# A nanobody against an RNA polymerase sigma-70 region 2 domain-containing protein

Target, from a Verrucomicrobiota bacterium: MHTEATAAQPDVSELDLVKRCQQGDTTAFDELVTRYRTRIFGMIYNMVHNEQDAWDLAQDSFVKAWKSINRFRGKSSFYTRIYRIVMNVTIDWLRKKQVKGAGTEFGYERDDRLAAQETG

Starting nanobody, numbered sequentially rather than by an antibody scheme: QVQLVESGGGLVQAGGSLRLSCAASGNIGILYRFGWYRQTPGSQRELVATIRSFADGSAGNTNYVDSVKGRFTISGDNAKNTVYLQMSSLKPEDTAVYYCNLRMLDYASGRYENYWGQGTQVTVSS

All structures, and all judgments of whether a mutation strengthens, weakens or preserves binding, are computed rather than measured.

## Central and peripheral loop positions

The first mutant is R33P+Y112A. Binder R33 in CDR1 has no stable contact, while Y112 in CDR3 hydrogen-bonds to target Q59 and lies against Q59, V63 and Y108. The mutant ranks far worse than the starting design, which remains the parent sequence. It cannot be placed reliably on the target. Alanine removes a large contact surface and proline may distort CDR1, so either could be responsible.

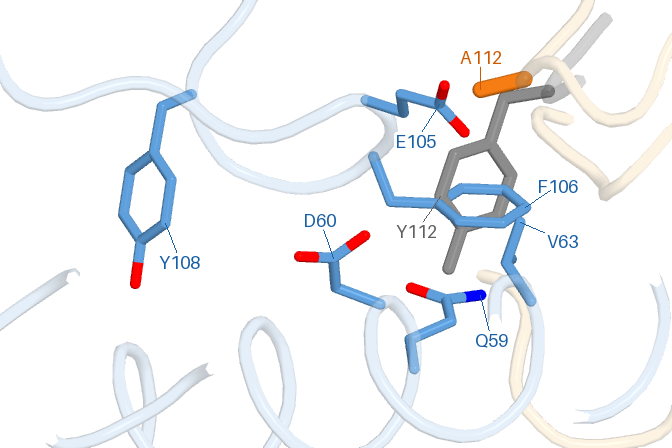
Y112A near target Q59, V63 and Y108, with the old side chain gray, the new one orange and target residues blue. Throughout, dashed lines are the polar contacts of just the one model drawn; the text counts only contacts that most of the models share.

G29N+D56E changes two peripheral binder residues: G29 in CDR1 grazes target D30, and D56 in CDR2 grazes target T38. The pair is expected to hurt and is dropped. N29 still only brushes D30, and E56 finds no lasting partner. The binder shifts, with R52 leaving target W55 and L105 leaving target W66, although Y107 reaches target F29. Losing the tryptophan contacts may be the cost, but how the mutations cause this is unclear.

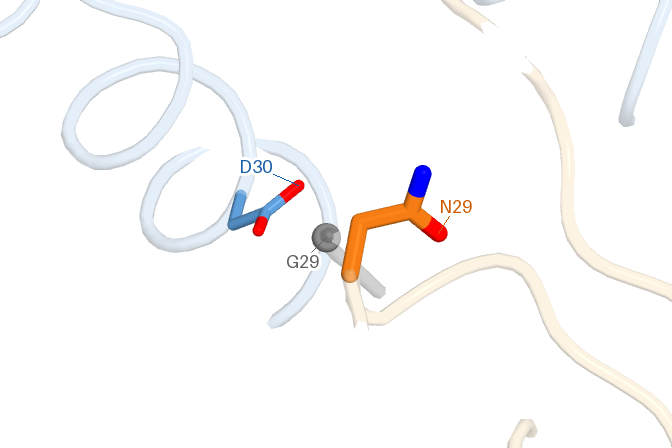
G29N beside target D30.

R33H+R103M replaces two binder arginines. R33 has no regular partner, whereas R103 in CDR3 hydrogen-bonds to the backbone of target Y108 and touches D111. This mutant is predicted to bind far worse, so the parent sequence stands. No dependable model of the complex emerges. Methionine cannot donate arginine's hydrogen bond, but R33 is also gone, as in the first mutant, and could matter indirectly.

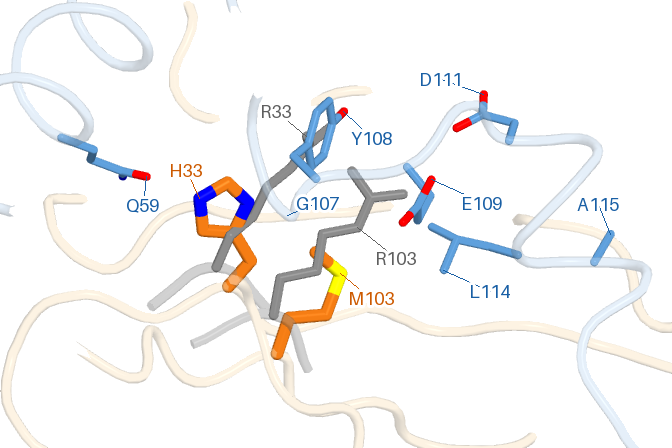
R33H+R103M, with target residues including Q59, Y108 and D111.

## CDR3, the target W66 patch and neighboring loops

L105F alters a binder CDR3 leucine that rests on target V63 and W66. It ranks better and becomes the parent sequence. F105 keeps both contacts and extends to target K67, probably because the broader ring covers more of this nonpolar surface, including the lysine's hydrocarbon stem. The pose adjusts: binder L47 meets target Y108, binder R103 meets target L114 but also nears the like-charged R110, and binder F54 leaves target F62.

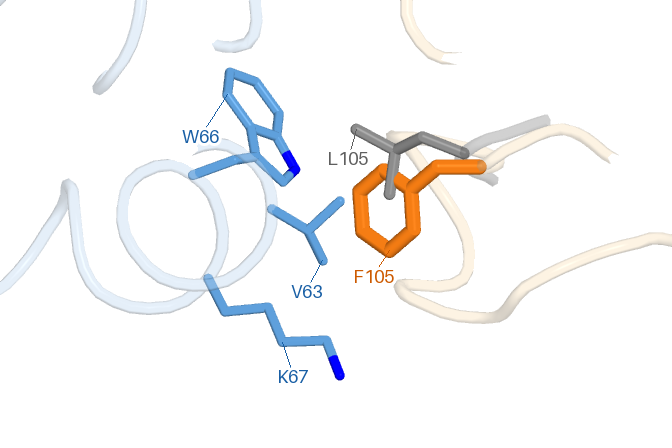
L105F with target V63, W66 and K67.

In S53I, the binder residue replaced is a CDR2 serine that only skims target Q59. The mutation is expected to hurt badly and is not kept. I53 has no consistent contact, and the binder moves, losing the hydrogen bond from its Y32 backbone to target Q59 and the contact of its Y37 with target A115. Salt bridges to target D111 and D112 also rearrange. A bulky, branched side chain may not fit this part of the loop.

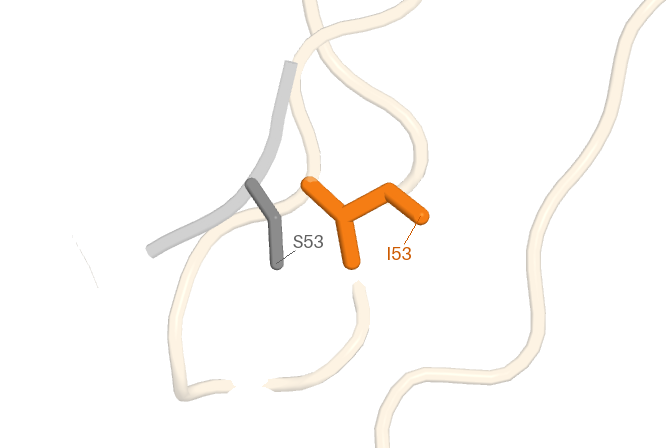
S53I, with no target residue close enough to draw.

I30Y+Y107W enlarges two binder side chains. I30 in CDR1 lies against target D30 and V33. Y107 in CDR3 covers target T26, F29, D30 and W66, hydrogen-bonding to D30 and, through its backbone, to W66. The mutant ranks far worse, leaving the parent sequence unchanged. In a shifted pose, Y30 only grazes the target, and W107 still touches T26, F29 and W66 but loses the hydrogen bonds. One or both rings may be too large to seat properly.

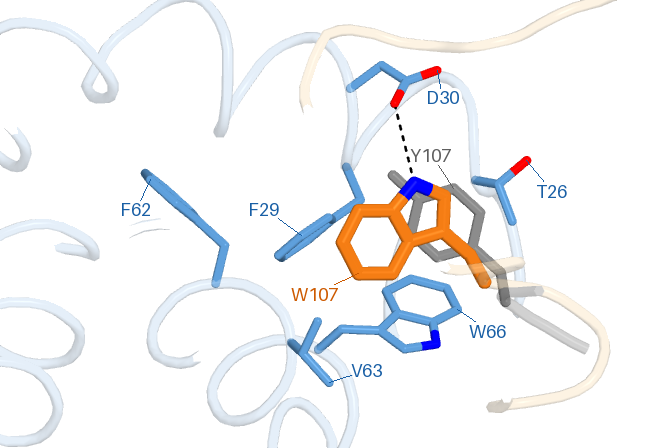
Y107W among target T26, F29, D30 and W66.

Next comes I30A+Y112D. Binder I30 touches target D30 and V33, and in this parent sequence Y112 hydrogen-bonds to target D60 and rests on V63, E105 and F106. Predicted binding is far worse, and both mutations are discarded. The pose changes, with A30 keeping its neighbors and adding a backbone hydrogen bond to target R37. Binder D112 hydrogen-bonds to target Q59 but loses the tyrosine's packing. That loss, plus a negative charge near acidic target residues, is a plausible cause, though I30A may contribute.

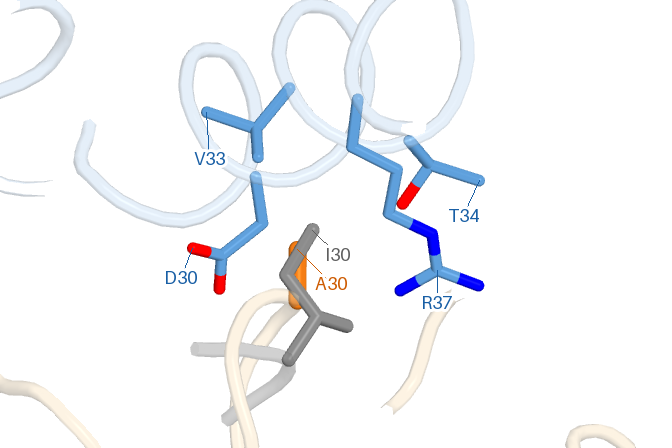
I30A with target D30, V33, T34 and R37.

F54Y+Y107F adds a hydroxyl to one binder ring and removes it from another. F54 in CDR2 sits against target V33, R37, W55 and Q59, while Y107 is hydrogen-bonded to target D30 and W66. The mutant is predicted to bind far worse and is set aside. Y54 retains only R37, and F107 stays against T26, F29 and W66 without its hydrogen bonds. Both sites give up interactions, so neither mutation can be singled out.

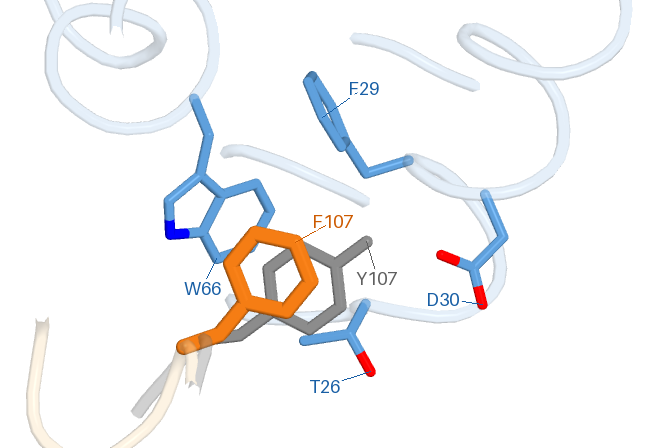
Y107F with target T26, F29, D30 and W66.

## CDR1 and CDR2 around target R37, W55 and Q59

F54R changes only the binder phenylalanine that touches target V33, R37, W55 and Q59. It ranks far worse, and the parent sequence keeps F54. The ring's packing disappears, leaving hydrogen bonds from the backbones of binder R54 and S53 to target R37. Binder Y32 also loses its backbone bond to target Q59. A long, positive side chain is probably a poor neighbor for the target's arginine.

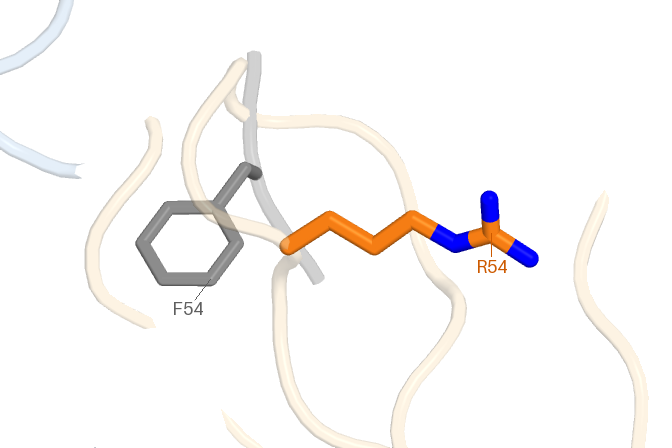
F54R, with the old binder laid onto the new pose and no target residue close enough to draw.

S53G+Y107L shrinks binder S53, which brushes target Q59, and Y107, which contacts target T26, F29, D30 and W66. The pair is expected to help and joins L105F in the parent sequence. G53 has no stable contact. L107 gives up D30 but keeps T26, F29 and W66, along with the backbone hydrogen bond to W66 that the tryptophan and phenylalanine mutants lose. Elsewhere, binder W116 gains a hydrogen bond to target E118 and binder Y37 leaves target A115. Leucine may fit the patch neatly and glycine may relax CDR2, but their effects are not separated.

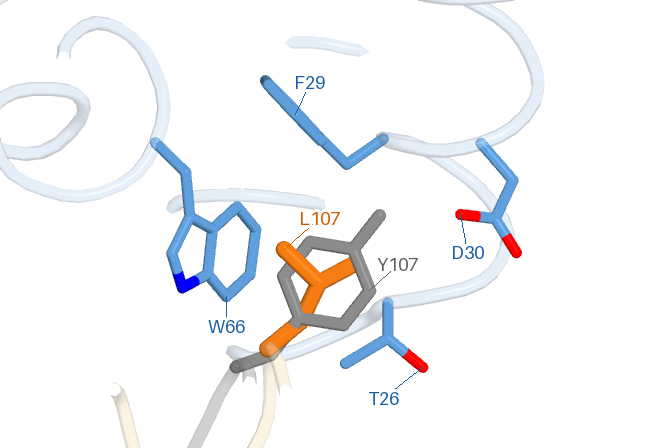
Y107L with target T26, F29, D30 and W66.

Y32R+F54P acts on binder Y32, now only lightly touching target Q59, and F54, now against target V33, R37, W55, Q59 and F62. The mutant is predicted to bind better and becomes the parent sequence. R32 forms a backbone hydrogen bond to Q59, and binder R52 settles against target Q52, while the bond from binder W116 to target E118 is lost. P54 merely grazes R37, so the contacts do not readily explain the gain. Proline might hold CDR2 in a useful shape, or the benefit might come from R32.

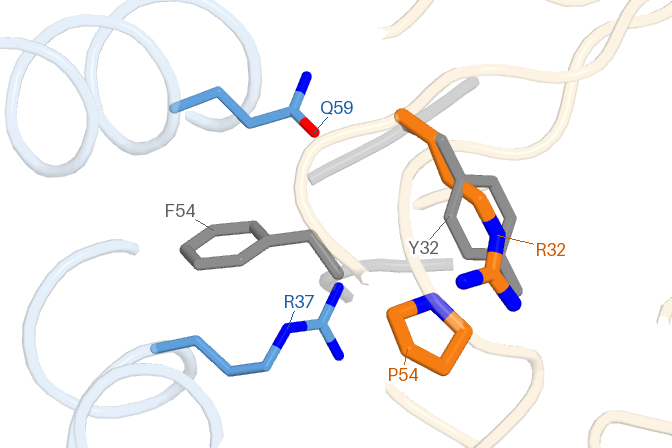
Y32R+F54P near target R37 and Q59, with the old binder laid onto the new pose.

R52Q+P54Q places two glutamines in CDR2. Binder R52 lies along target Q52, W55 and D56 and forms a salt bridge with D56, while P54 skims target R37. This mutant ranks worse and is not carried forward. Binder Q52 stays on W55 and hydrogen-bonds to target D56 and Q59, and Q54 hydrogen-bonds to R37. However, the R52 salt bridge is gone, as is the one between binder D56 and target R37, and binder S58 and A59 release W55. The neutral hydrogen bonds apparently do not repay those losses.

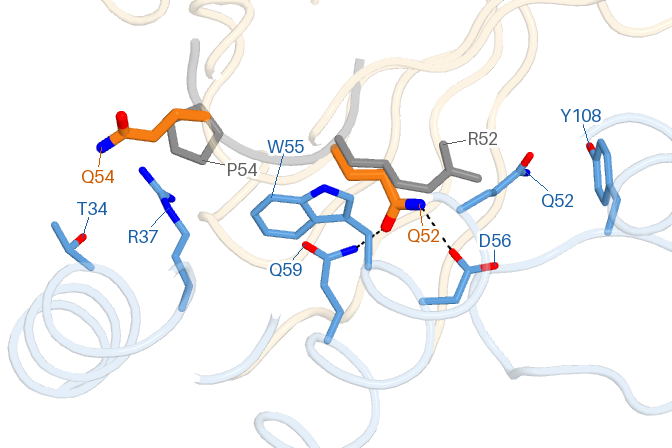
R52Q+P54Q with target residues including R37, Q52, W55, D56 and Q59.

In L31T+R32L, binder L31 starts out nestled against target V33, Q59 and F62, and R32 is bonded through its backbone to Q59. The mutations are expected to hurt, so the parent sequence is retained. T31 takes over the backbone bond and L32 leans on Q59, but the pose changes, moving binder I30 from target D30 and V33 to F62 and V63. Binder D56 also loses its salt bridge to target R37. Threonine may be too small and polar for leucine's site, although R32L could share the blame.

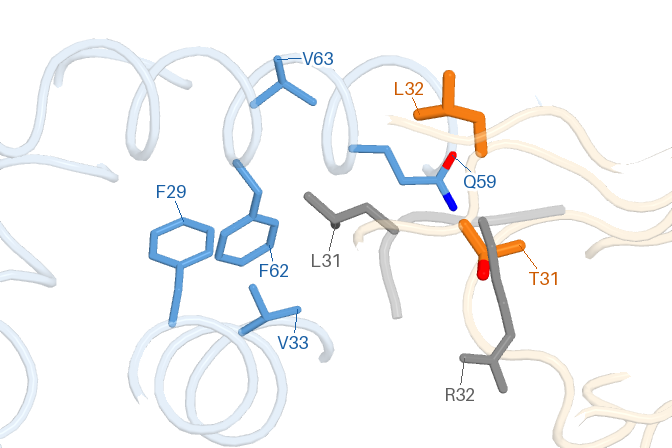
L31T+R32L with target F29, V33, Q59, F62 and V63.

## The target surface from F29 to V63

Y112R replaces a binder tyrosine whose contact in the current parent sequence is target V63. The mutant is predicted to bind far worse and is dropped. R112 forms a salt bridge with target D60 but leaves V63, and binder S58 and A59 lose their hold on target W55. Together with the alanine and aspartate mutants, this suggests that the ring's packing matters more here than a charge pair.

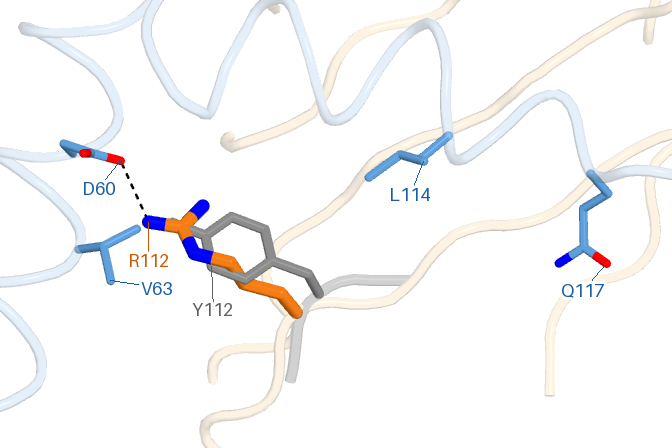
Y112R with target D60, V63, L114 and Q117.

I30Y+F105V changes binder I30, next to target D30 and V33, and F105, which spans target V63, W66 and K67. It ranks far worse, and the parent sequence stays. The model gives no trustworthy binding position. Valine probably covers too little of the surface that favors phenylalanine over leucine, but I30Y also appears in an earlier low-ranking mutant and may add to the damage.

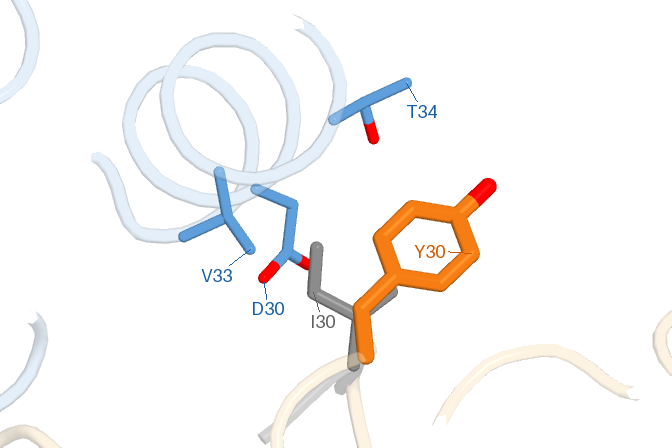
I30Y near target D30, V33 and T34.

R52S+L107I alters binder R52, which touches target Q52 and W55 and pairs with target D56, and L107, which rests on target T26, F29 and W66. The combination is expected to hurt severely and is not adopted. S52 keeps only W55, and I107 holds its backbone bond to W66 but loses F29. Binder R33 and R103 pick up target F106 and D111, respectively, while binder S58 leaves W55. The missing salt bridge and isoleucine's different branching are both plausible causes.

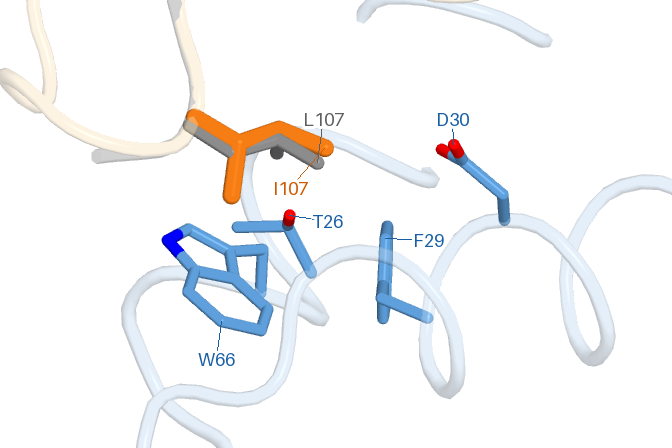
L107I with target T26, F29, D30 and W66.

L31F enlarges the binder leucine lying against target V33, Q59 and F62. This mutant ranks far worse and does not replace the parent sequence. F31 keeps those contacts and adds target F29 and V63, yet binder R32 loses its backbone bond to Q59, binder D56 its salt bridge to target R37, and binder S58 its contact with target W55. The ring probably wedges into a leucine-sized site and displaces its neighbors.

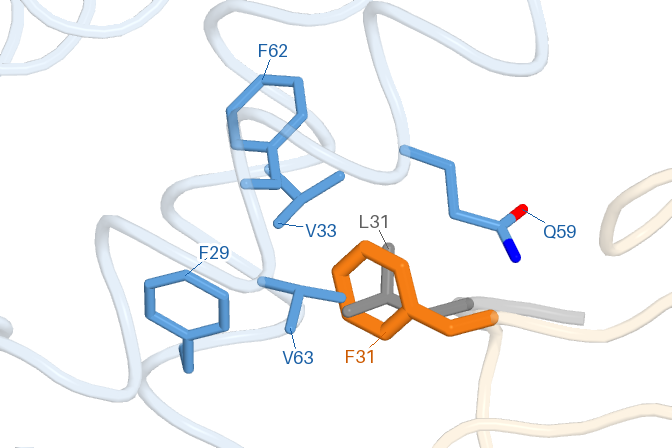
L31F among target F29, V33, Q59, F62 and V63.

## What the predictions favor

The best design carries Y32R+S53G+F54P+F105 in place of the starting residues, with L105F gained alone, and Y107L gained alongside S53G. It ranks far better than the starting nanobody, and its interface is predicted with confidence.

Best design: QVQLVESGGGLVQAGGSLRLSCAASGNIGILRRFGWYRQTPGSQRELVATIRGPADGSAGNTNYVDSVKGRFTISGDNAKNTVYLQMSSLKPEDTAVYYCNLRMFDLASGRYENYWGQGTQVTVSS

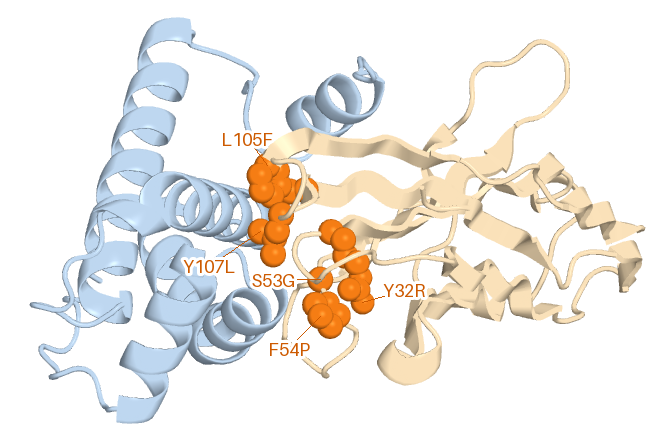
The whole final complex, with the target pale blue, the binder pale orange and side chains that differ from the start shown as orange spheres.

The predictions favor nonpolar side chains of well-matched size on the target's helices. In CDR3, that means F105 across target V63, W66 and K67, Y112 against target V63, and L107 on target T26, F29 and W66 with its backbone bond to W66 intact. In CDR1, it means I30 beside target D30 and V33, and L31 against target V33, Q59 and F62.

Polar contacts surround this core. Binder R52 pairs with target D56, binder D56 with target R37, and binder R103 with target D112. The backbone of binder R32 bonds to target Q59, and binder S58, A59 and N61 gather around target W55. Compact G53 and P54 are favored in CDR2, although each is tested only alongside another mutation.

The clearest things to avoid, each predicted to bind far worse as a lone mutation, are phenylalanine at binder position 31, isoleucine at 53, and arginine at 54 or 112. Paired mutations also argue, less firmly, against replacing binder I30, R33, R52 or R103 and against shrinking F105. On this target, the predictions favor preserving the fit of the neighboring loops over adding a contact that disturbs them.